The target is a pyridoxamine 5'-phosphate oxidase family protein.

Target sequence: MKGLRDYFENKRGTGVMSTADKDGKVNASIYSRPHFMEDGSVAFIMSDRLTHHNLLSNPHAAYLFMEEGLGYKGKRLYLTKIREEKNKDLIQSLSRRGYRNEKTGARFLVVFQVDKVMPLIGAGDETEG

Starting binder sequence: NKREIIELIKLLIRMLIRLIKGETPFPGGGYGEEAAPPNNPLPPLTPEEMRRFRRIIIRTIIQLIRELLA

A model of the two together, with the target as the first chain:
Amino acid sequence: MKGLRDYFENKRGTGVMSTADKDGKVNASIYSRPHFMEDGSVAFIMSDRLTHHNLLSNPHAAYLFMEEGLGYKGKRLYLTKIREEKNKDLIQSLSRRGYRNEKTGARFLVVFQVDKVMPLIGAGDETEG
Amino acid sequence: NKREIIELIKLLIRMLIRLIKGETPFPGGGYGEEAAPPNNPLPPLTPEEMRRFRRIIIRTIIQLIRELLA
């Protein structure tokens, strides 16, 4: 996991968060790169929408990140939700959007453990050491 | 629990250090939230916005330290 923070801090790209409800009905939405904790967990700020709703009954998610440019370089993260926080000051501290009031409504800091790391394409495995 | 609070404090301190150096607290554009469409990206933070953001982060760190010590 040590190299994962450095990777995401130094790469630009597009991220997709995918979640499912308890019946396996899937959803996907665009999410920028996560905030990284020192213990290897990752955090996303989610509005009160389908992605967050699915995690109430099914804690599993996949985060697909495709680097800008050619070649389909990137990573896939397999995630399990471990907690969430509602502290507005904390969320504002971590959110570029909250600074400009570009989106309203309830927000949640959702924290995940990283179960597995794979390359975007192929079978390479970048598990933590 | 206390470990979780410590992890959040560490994250915020890392962001604060970047701000003190005059750098973005969101290196590489990572923000952990629904992204703006590519044709309508979030604008860069102005110097005034960076100062306000620094104050918000400091206040939040203080709040978390109080919770840790309670």
């Amino acid at each position: 996991m040590k190299g994962l923070r450095d990777y995401f801090e130094n790469k630009r790209g597009t991220g997709v968060m995918s979640t499912a409800d308890k019946d396996g009905k899937v959803n996907a939405s665009i999410y920028s790169r996560p905030h990284f904790m020192e213990d290897g967990s990752v955090a996303f700020i989610m509005s009160d929408r389908l992605t967050h709703h699915n995690l109430l009954s099914n804690p599993h998610a996949a985060y697909l990140f495709m680097e800008e440019g050619l070649g389909y370089k990137g990573k896939r993260l397999y995630l399990t939700k471990i907690r969430e926080e509602k502290n507005k000051d904390l969320i504002q501290s971590l959110s570029r959007r909250g600074y400009r009031n570009e989106k309203t409504g309830a927000r949640f800091l959702v924290v995940f453990q990283v179960d597995k790391v794979m390359p975007l394409i192929g079978a390479g495995d970048e598990t933590e050491g | 629990n206390k470990r979780e609070i410590i992890e959040l404090i560490k994250l915020l301190i890392r962001m604060l250090i970047r701000l003190i150096k005059g750098e973005t607290p969101f290196p590489g554009g990572g923000y952990g939230e629904e992204a703006a469409p590519p044709n309508n990206p979030l604008p860069p933070l102005t110097p005034e916005e960076m100062r306000r953001f620094r104050r918000i982060i400091i206040r939040t760190i203080i709040q978390l330290i109080r919770e840790l010590l309670a």

All structures and effects described here are plausible predictions from a structural model, untested by experiment.

Step 1 makes the mutation E7Q in the binder's first helix, and predicted binding is improved over the starting baseline. Both side chains rest against target Met37 and Asp39 and hydrogen-bond to the backbone of Glu38 and Asp39. Glutamate, however, brings a negative charge close to Asp39, so the neutral amide probably preserves the fit while removing repulsion. This variant becomes the baseline.

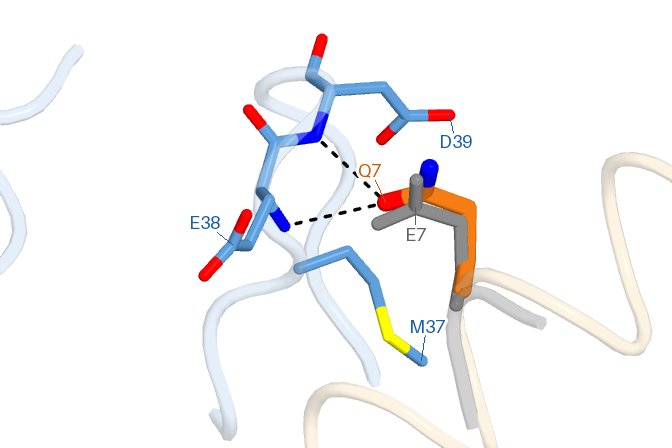
E7Q is shown with the old side chain in gray, the new one in orange, and target Met37, Glu38 and Asp39 in blue. Dashes in these pictures mark polar contacts in a single prediction; some don't hold up in repeat predictions, and the text doesn't count them.

Step 2 tries Q7E+E33D, and the modelled interaction gets much weaker. The charge returns beside target Asp39. In the binder's loop, the shorter Asp33 forms a salt bridge with target Arg107 but gives up the backbone hydrogen bonds to Ser32 and the packing against Ile45. Repulsion and a looser loop may both contribute, and the baseline stays.

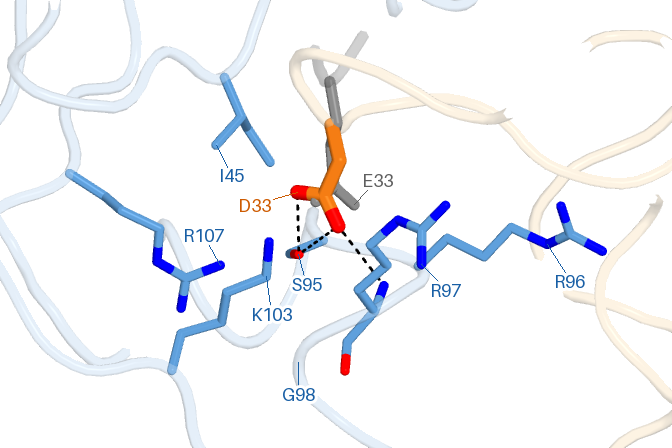
E33D is shown with target Ile45, Ser95, Arg96, Arg97 and Arg107.

With P38I+F53V in step 3, predicted binding is reduced. Binder loop position 38 has no lasting target contact in either form, though replacing proline could loosen the backbone. In the second helix, Phe53 lies against target Ser95, whereas the smaller valine meets Tyr99. The loop also loses contacts with target Arg96 and Arg97. Neither mutation can be blamed alone, and neither is kept.

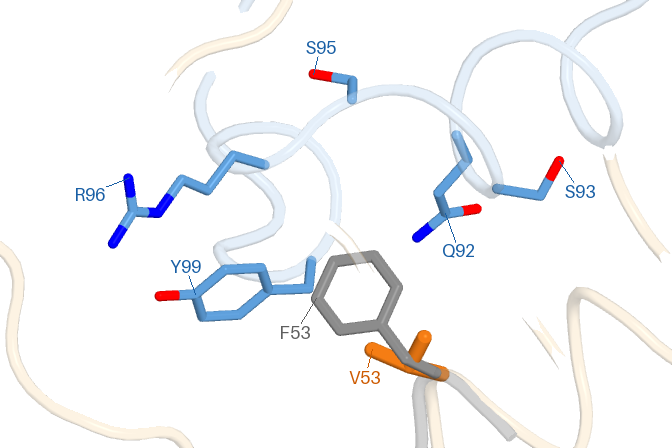
F53V is shown with target Gln92, Ser93, Ser95, Arg96 and Tyr99.

Step 4 places G32D in the loop, and the modelled interaction gets weaker. The backbone of binder Gly32 hydrogen-bonds to target Ser32, Arg33 and Ile45. Aspartate trades these bonds for contacts with target Ser95 and Arg96 and a salt bridge to Arg107. Glycine, which is retained, probably allows a close backbone approach worth more than the new charge pair.

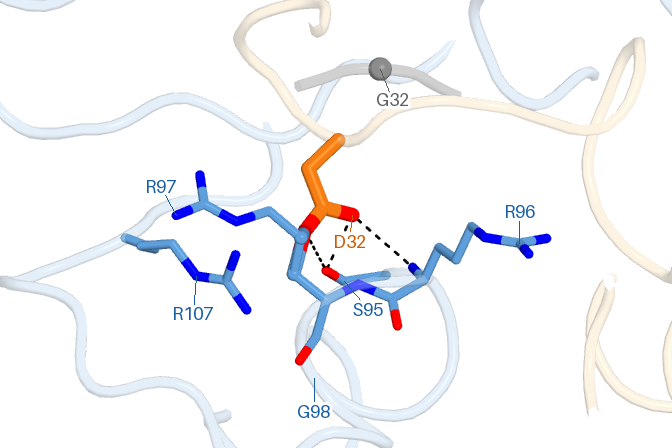
G32D is shown with target Ser95, Arg96 and Arg107, with the old binder laid onto the new pose.

Step 5 puts G32N at the same position, and predicted binding is greatly reduced. Asparagine keeps the backbone pairing with target Ile45 and reaches His35 and Leu94, but the bonds to Ser32 and Arg33 again disappear. Since a neutral side chain also fares poorly, bulk or backbone shape seems more important than charge. The contacts do not explain why asparagine costs more than aspartate. The binder keeps Gly32.

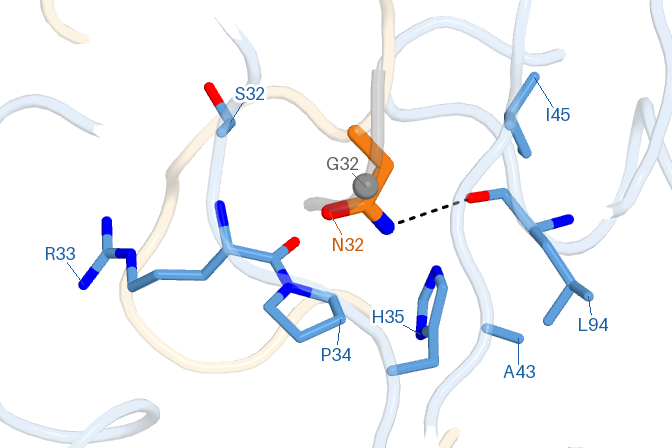
G32N is shown with target Ser32, Arg33, His35, Ile45 and Leu94.

In step 6, Q7N+L12H alters the first helix, and the modelled interaction gets weaker. Binder Asn7, one methylene shorter than glutamine, still bonds to target Asp39 but no longer reaches Met37 or the backbone of Glu38 and Asp39. Binder His12 stays against target Leu94 and adds a hydrogen bond to Ser93. Lost reach, a polar ring on a hydrophobic surface, or both may be responsible. The pair is dropped.

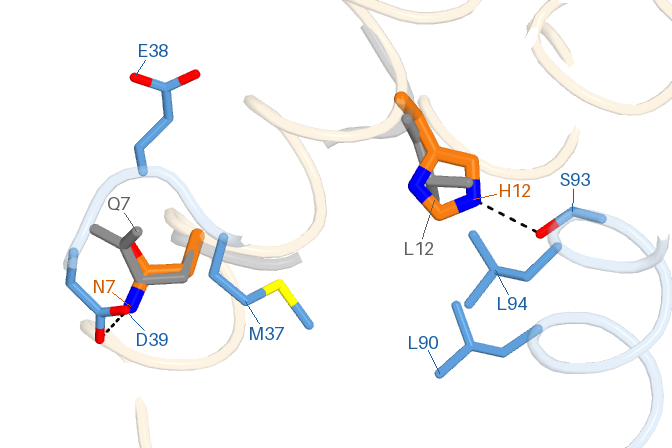
Q7N+L12H is shown with target Met37, Glu38, Asp39, Leu90, Ser93 and Leu94.

Step 7 combines Q7E+K10R, and predicted binding is reduced. Binder Glu7 again sets its charge beside target Asp39, and it leaves Met37. One helical turn along, Arg10 touches target Glu38 without the salt bridge that lysine makes. The result agrees with step 1, although the arginine's own share is unknown. The baseline holds.

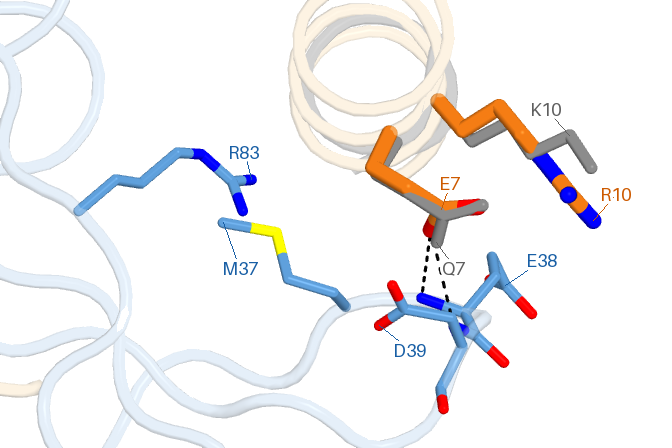
Q7E+K10R is shown with target Met37, Glu38, Asp39 and Arg83.

Step 8 introduces Q63Y in the second helix, and the modelled interaction gets weaker. Glutamine only grazes target Asn87 and Asp89, and tyrosine grazes just Asn87. Elsewhere, binder Glu33 loses a hydrogen bond to target Arg97, and binder Arg52 leaves target Tyr99. The faint local contacts offer no clear explanation, and the mutation is discarded.

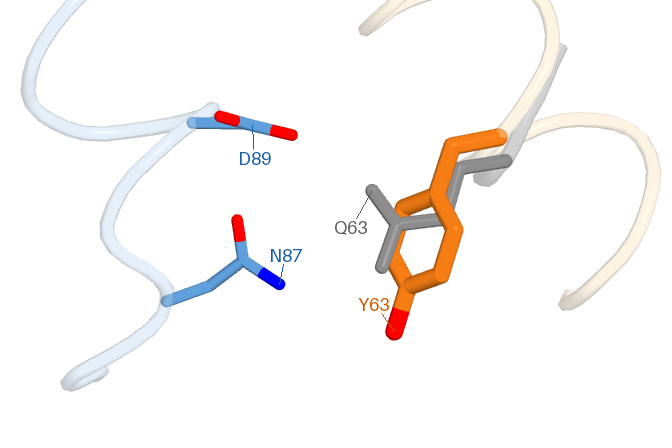
Q63Y is shown with target Asn87 and Asp89.

With P41K+F53K in step 9, predicted binding is improved. Where binder Phe53 simply leans on target Ser95, lysine lies along Ser93 and hydrogen-bonds to the backbone of Gln92, Ser95 and Arg97. A target helix ends here, and exposed carbonyls at such a site generally welcome a positive amino group. In the loop, Lys41 gains only a nearby like charge, target Arg12. This makes Lys53 the likelier contributor, though it is not tested alone. Both mutations enter the baseline.

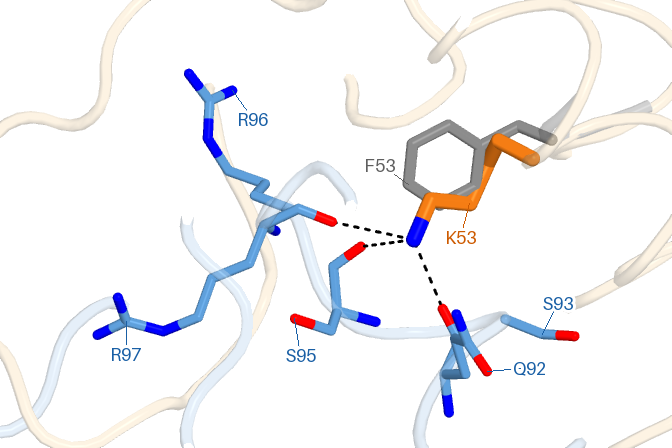
F53K is shown with target Gln92, Ser93, Ser95, Arg96 and Arg97.

Step 10 makes I57N in the second helix, and the modelled interaction gets much weaker. Isoleucine sits against target Ser93, while asparagine meets Tyr99 instead, and binder Leu12 slides from target Leu94 to Leu90. These shifts suggest that a nonpolar side chain at 57 helps seat both binder helices. Isoleucine is kept.

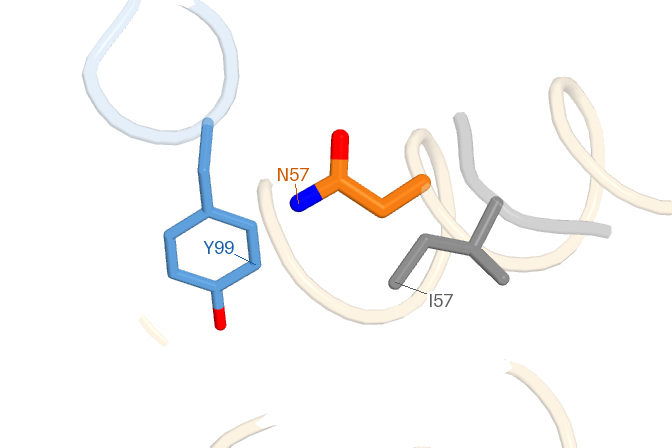
I57N is shown with target Tyr99, with the old binder laid onto the new pose.

Step 11 brings Q7R+R14K to the first helix, and predicted binding is sharply reduced. Binder Arg7 forms a salt bridge with target Asp39 but lacks glutamine's bonds to the backbone. Binder Lys14 pairs with target Glu38, whereas arginine pairs with Glu9, and binder Lys10 loses its own bridge to Glu38. Binder Leu8 and Leu12 also come away from target Met37 and Leu94. The new charge pairs apparently cannot repay these losses, and the baseline stays.

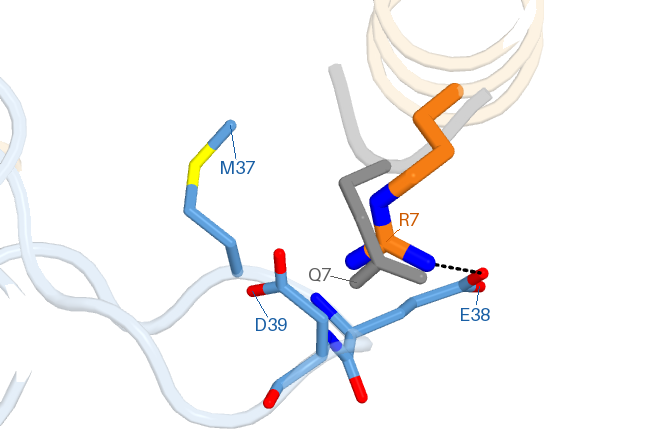
Q7R is shown with target Met37, Glu38 and Asp39.

Under L11Q+K41G in step 12, the modelled interaction gets much weaker. Leu11, in the binder's first helix, spans target His35, Met37 and Leu94, of which glutamine retains only Met37. Binder Gly41 removes the like charge near target Arg12 and makes no stable contact. A polar amide in a largely hydrophobic patch is the likelier cause, though a more flexible loop could add to it. Neither mutation is carried forward.

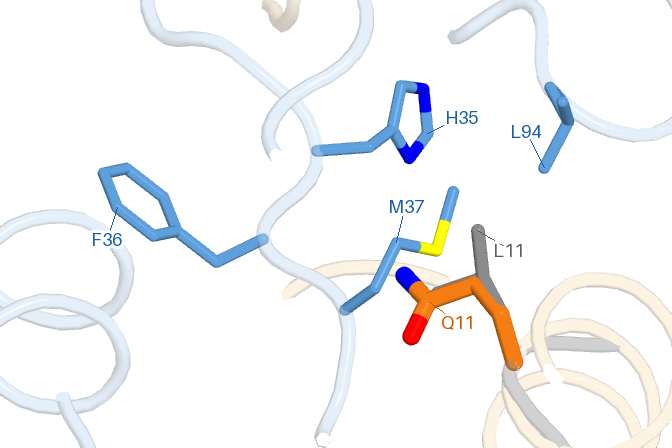
L11Q is shown with target His35, Phe36, Met37 and Leu94.

Step 13 applies Q7E+E33D to the present baseline, and predicted binding is reduced. Binder Glu33 here bonds to target Ser32 and Ser95 and forms salt bridges with Arg97 and Arg107, whereas aspartate merely brushes Ile30 and Ser32. Binder Ala35 loses its backbone pairing with target Ile30, and Glu7 again faces target Asp39. As in step 2, the shorter acid may unsettle the loop, but its effect is mixed with that of Q7E. The pair is set aside.

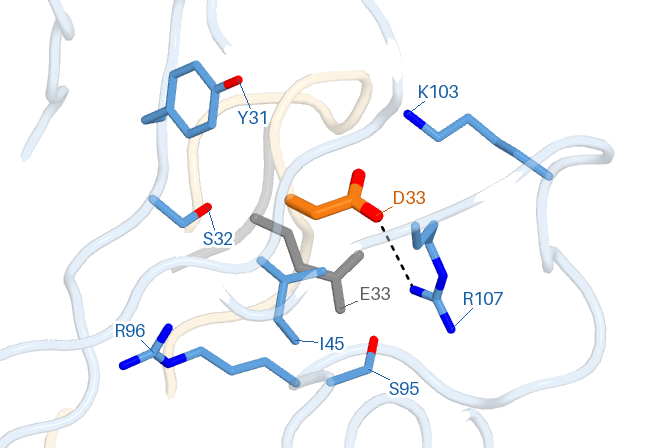
E33D is shown with target Ser32, Ile45, Ser95, Arg96 and Arg107.

Step 14 puts T24D+A35D in the loop, and the modelled interaction gets stronger. Binder Thr24 has no lasting target contact, but aspartate forms a salt bridge with target Arg96. Binder Asp35 gives up alanine's packing against target Ile30, keeps the backbone pairing, and adds a bridge to Arg49. Each acid finds a positive partner, which plausibly outweighs the contacts that binder Glu33 loses with target Ile45 and Arg97. Their separate shares are unknown, and both join the baseline.

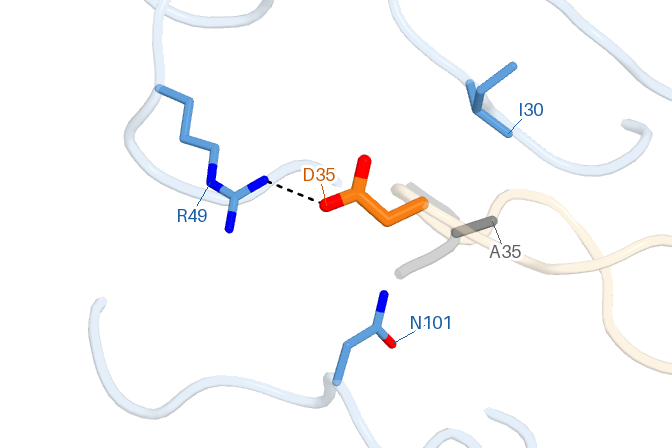
A35D is shown with target Ile30, Arg49 and Asn101.

In step 15, L11H+F26E leaves predicted binding greatly reduced. Binder His11 keeps target Met37 and bonds to the backbone of Phe36, but loses His35 and Leu94. In the loop, the ring of Phe26 covers target Leu94, Ser95 and Arg96, whereas the glutamate side chain turns to His35. Both mutations strip nonpolar cover from Leu94, which the new hydrogen bonds seem unable to replace. The baseline is retained.

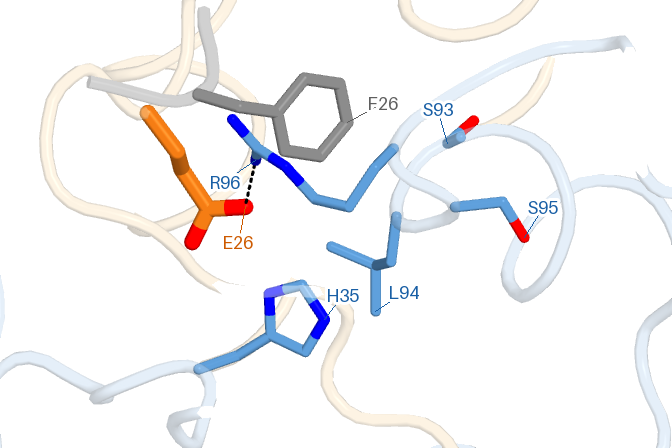
F26E is shown with target His35, Ser93, Leu94, Ser95 and Arg96.

Step 16 tests F26Q+E33S, and the modelled interaction gets much weaker. Binder Gln26 exchanges the ring's packing for hydrogen bonds to target His35 and the backbone of Leu94. Binder Ser33 contacts target Tyr31 and Ile45 but loses the bonds to Ser32 and Arg96. Either change could be costly, since the loop surrenders both an aromatic contact and a backbone pairing. Neither is kept.

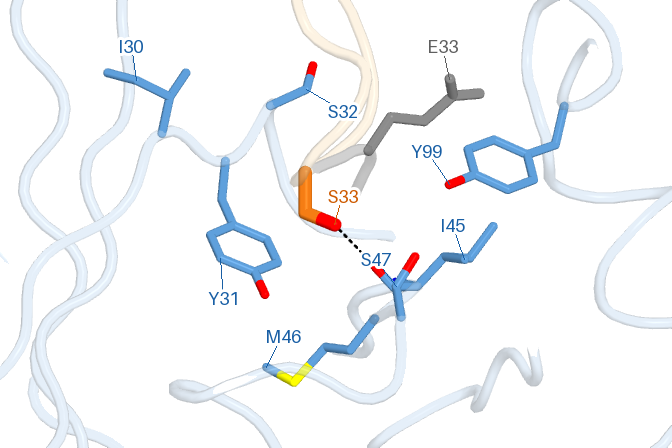
E33S is shown with target Ile30, Tyr31, Ser32, Ile45 and Ser47.

With Q7M+I56H in step 17, predicted binding is reduced. Binder Met7 lies against target Glu38 and Asp39 without glutamine's hydrogen bonds to their backbone. In the second helix, His56 keeps contact with target Asp89 and Gln92 and hydrogen-bonds to Asp89 and Ser93, while binder Lys53 comes off Ser93. The missing amide at position 7 is a plausible cause, but the histidine may share the cost. The baseline stays.

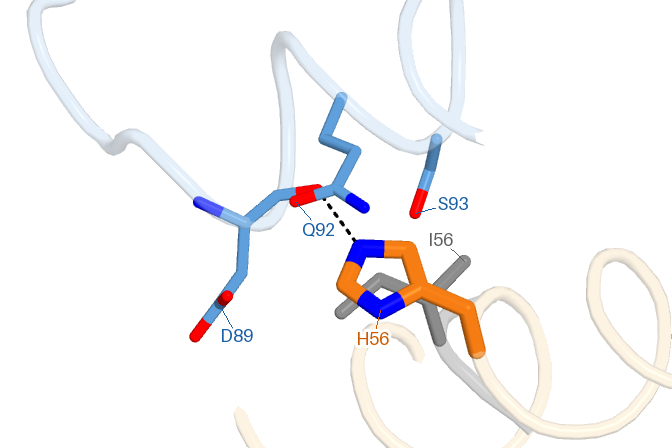
I56H is shown with target Asp89, Gln92 and Ser93.

The best design of the series is the baseline from step 14. It carries E7Q+T24D+A35D+P41K+F53K, and its predicted binding is greatly improved over the start.

Final binder sequence: NKREIIQLIKLLIRMLIRLIKGEDPFPGGGYGEEDAPPNNKLPPLTPEEMRRKRRIIIRTIIQLIRELLA

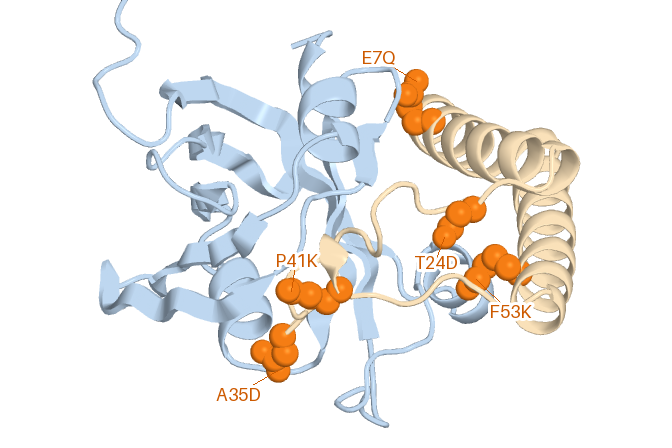
The final complex is shown with the target in pale blue, the binder in pale orange, and the side chains that differ from the start as orange spheres.

The predictions favor a binder with a nonpolar centre and well-matched polar groups around it. Binder Leu8, Leu11, Leu12, Met15 and Phe26 cover the target patch formed by His35, Met37, Leu90 and Leu94, with binder Ile57 against the neighbouring target Ser93. Every variant with a polar residue at binder position 11, 12, 26 or 57 has weaker predicted binding, although only position 57 is changed alone.

Where the target exposes its backbone, the predictions favor neutral glutamine at binder position 7, beside the acidic target Glu38 and Asp39, and apparently lysine at 53, by the end of a target helix. In the binder's loop they favor glycine at 32 and probably a full-length glutamate at 33, which pair with the target backbone at Ser32, Arg33 and Ile45. Aspartates at binder positions 24 and 35, tested together, complement target Arg96 and Arg49.

The changes to avoid, on these predictions, are a like charge beside target Asp39, a side chain at binder position 32, and new salt bridges or hydrogen bonds that come at the expense of backbone pairing or hydrophobic packing.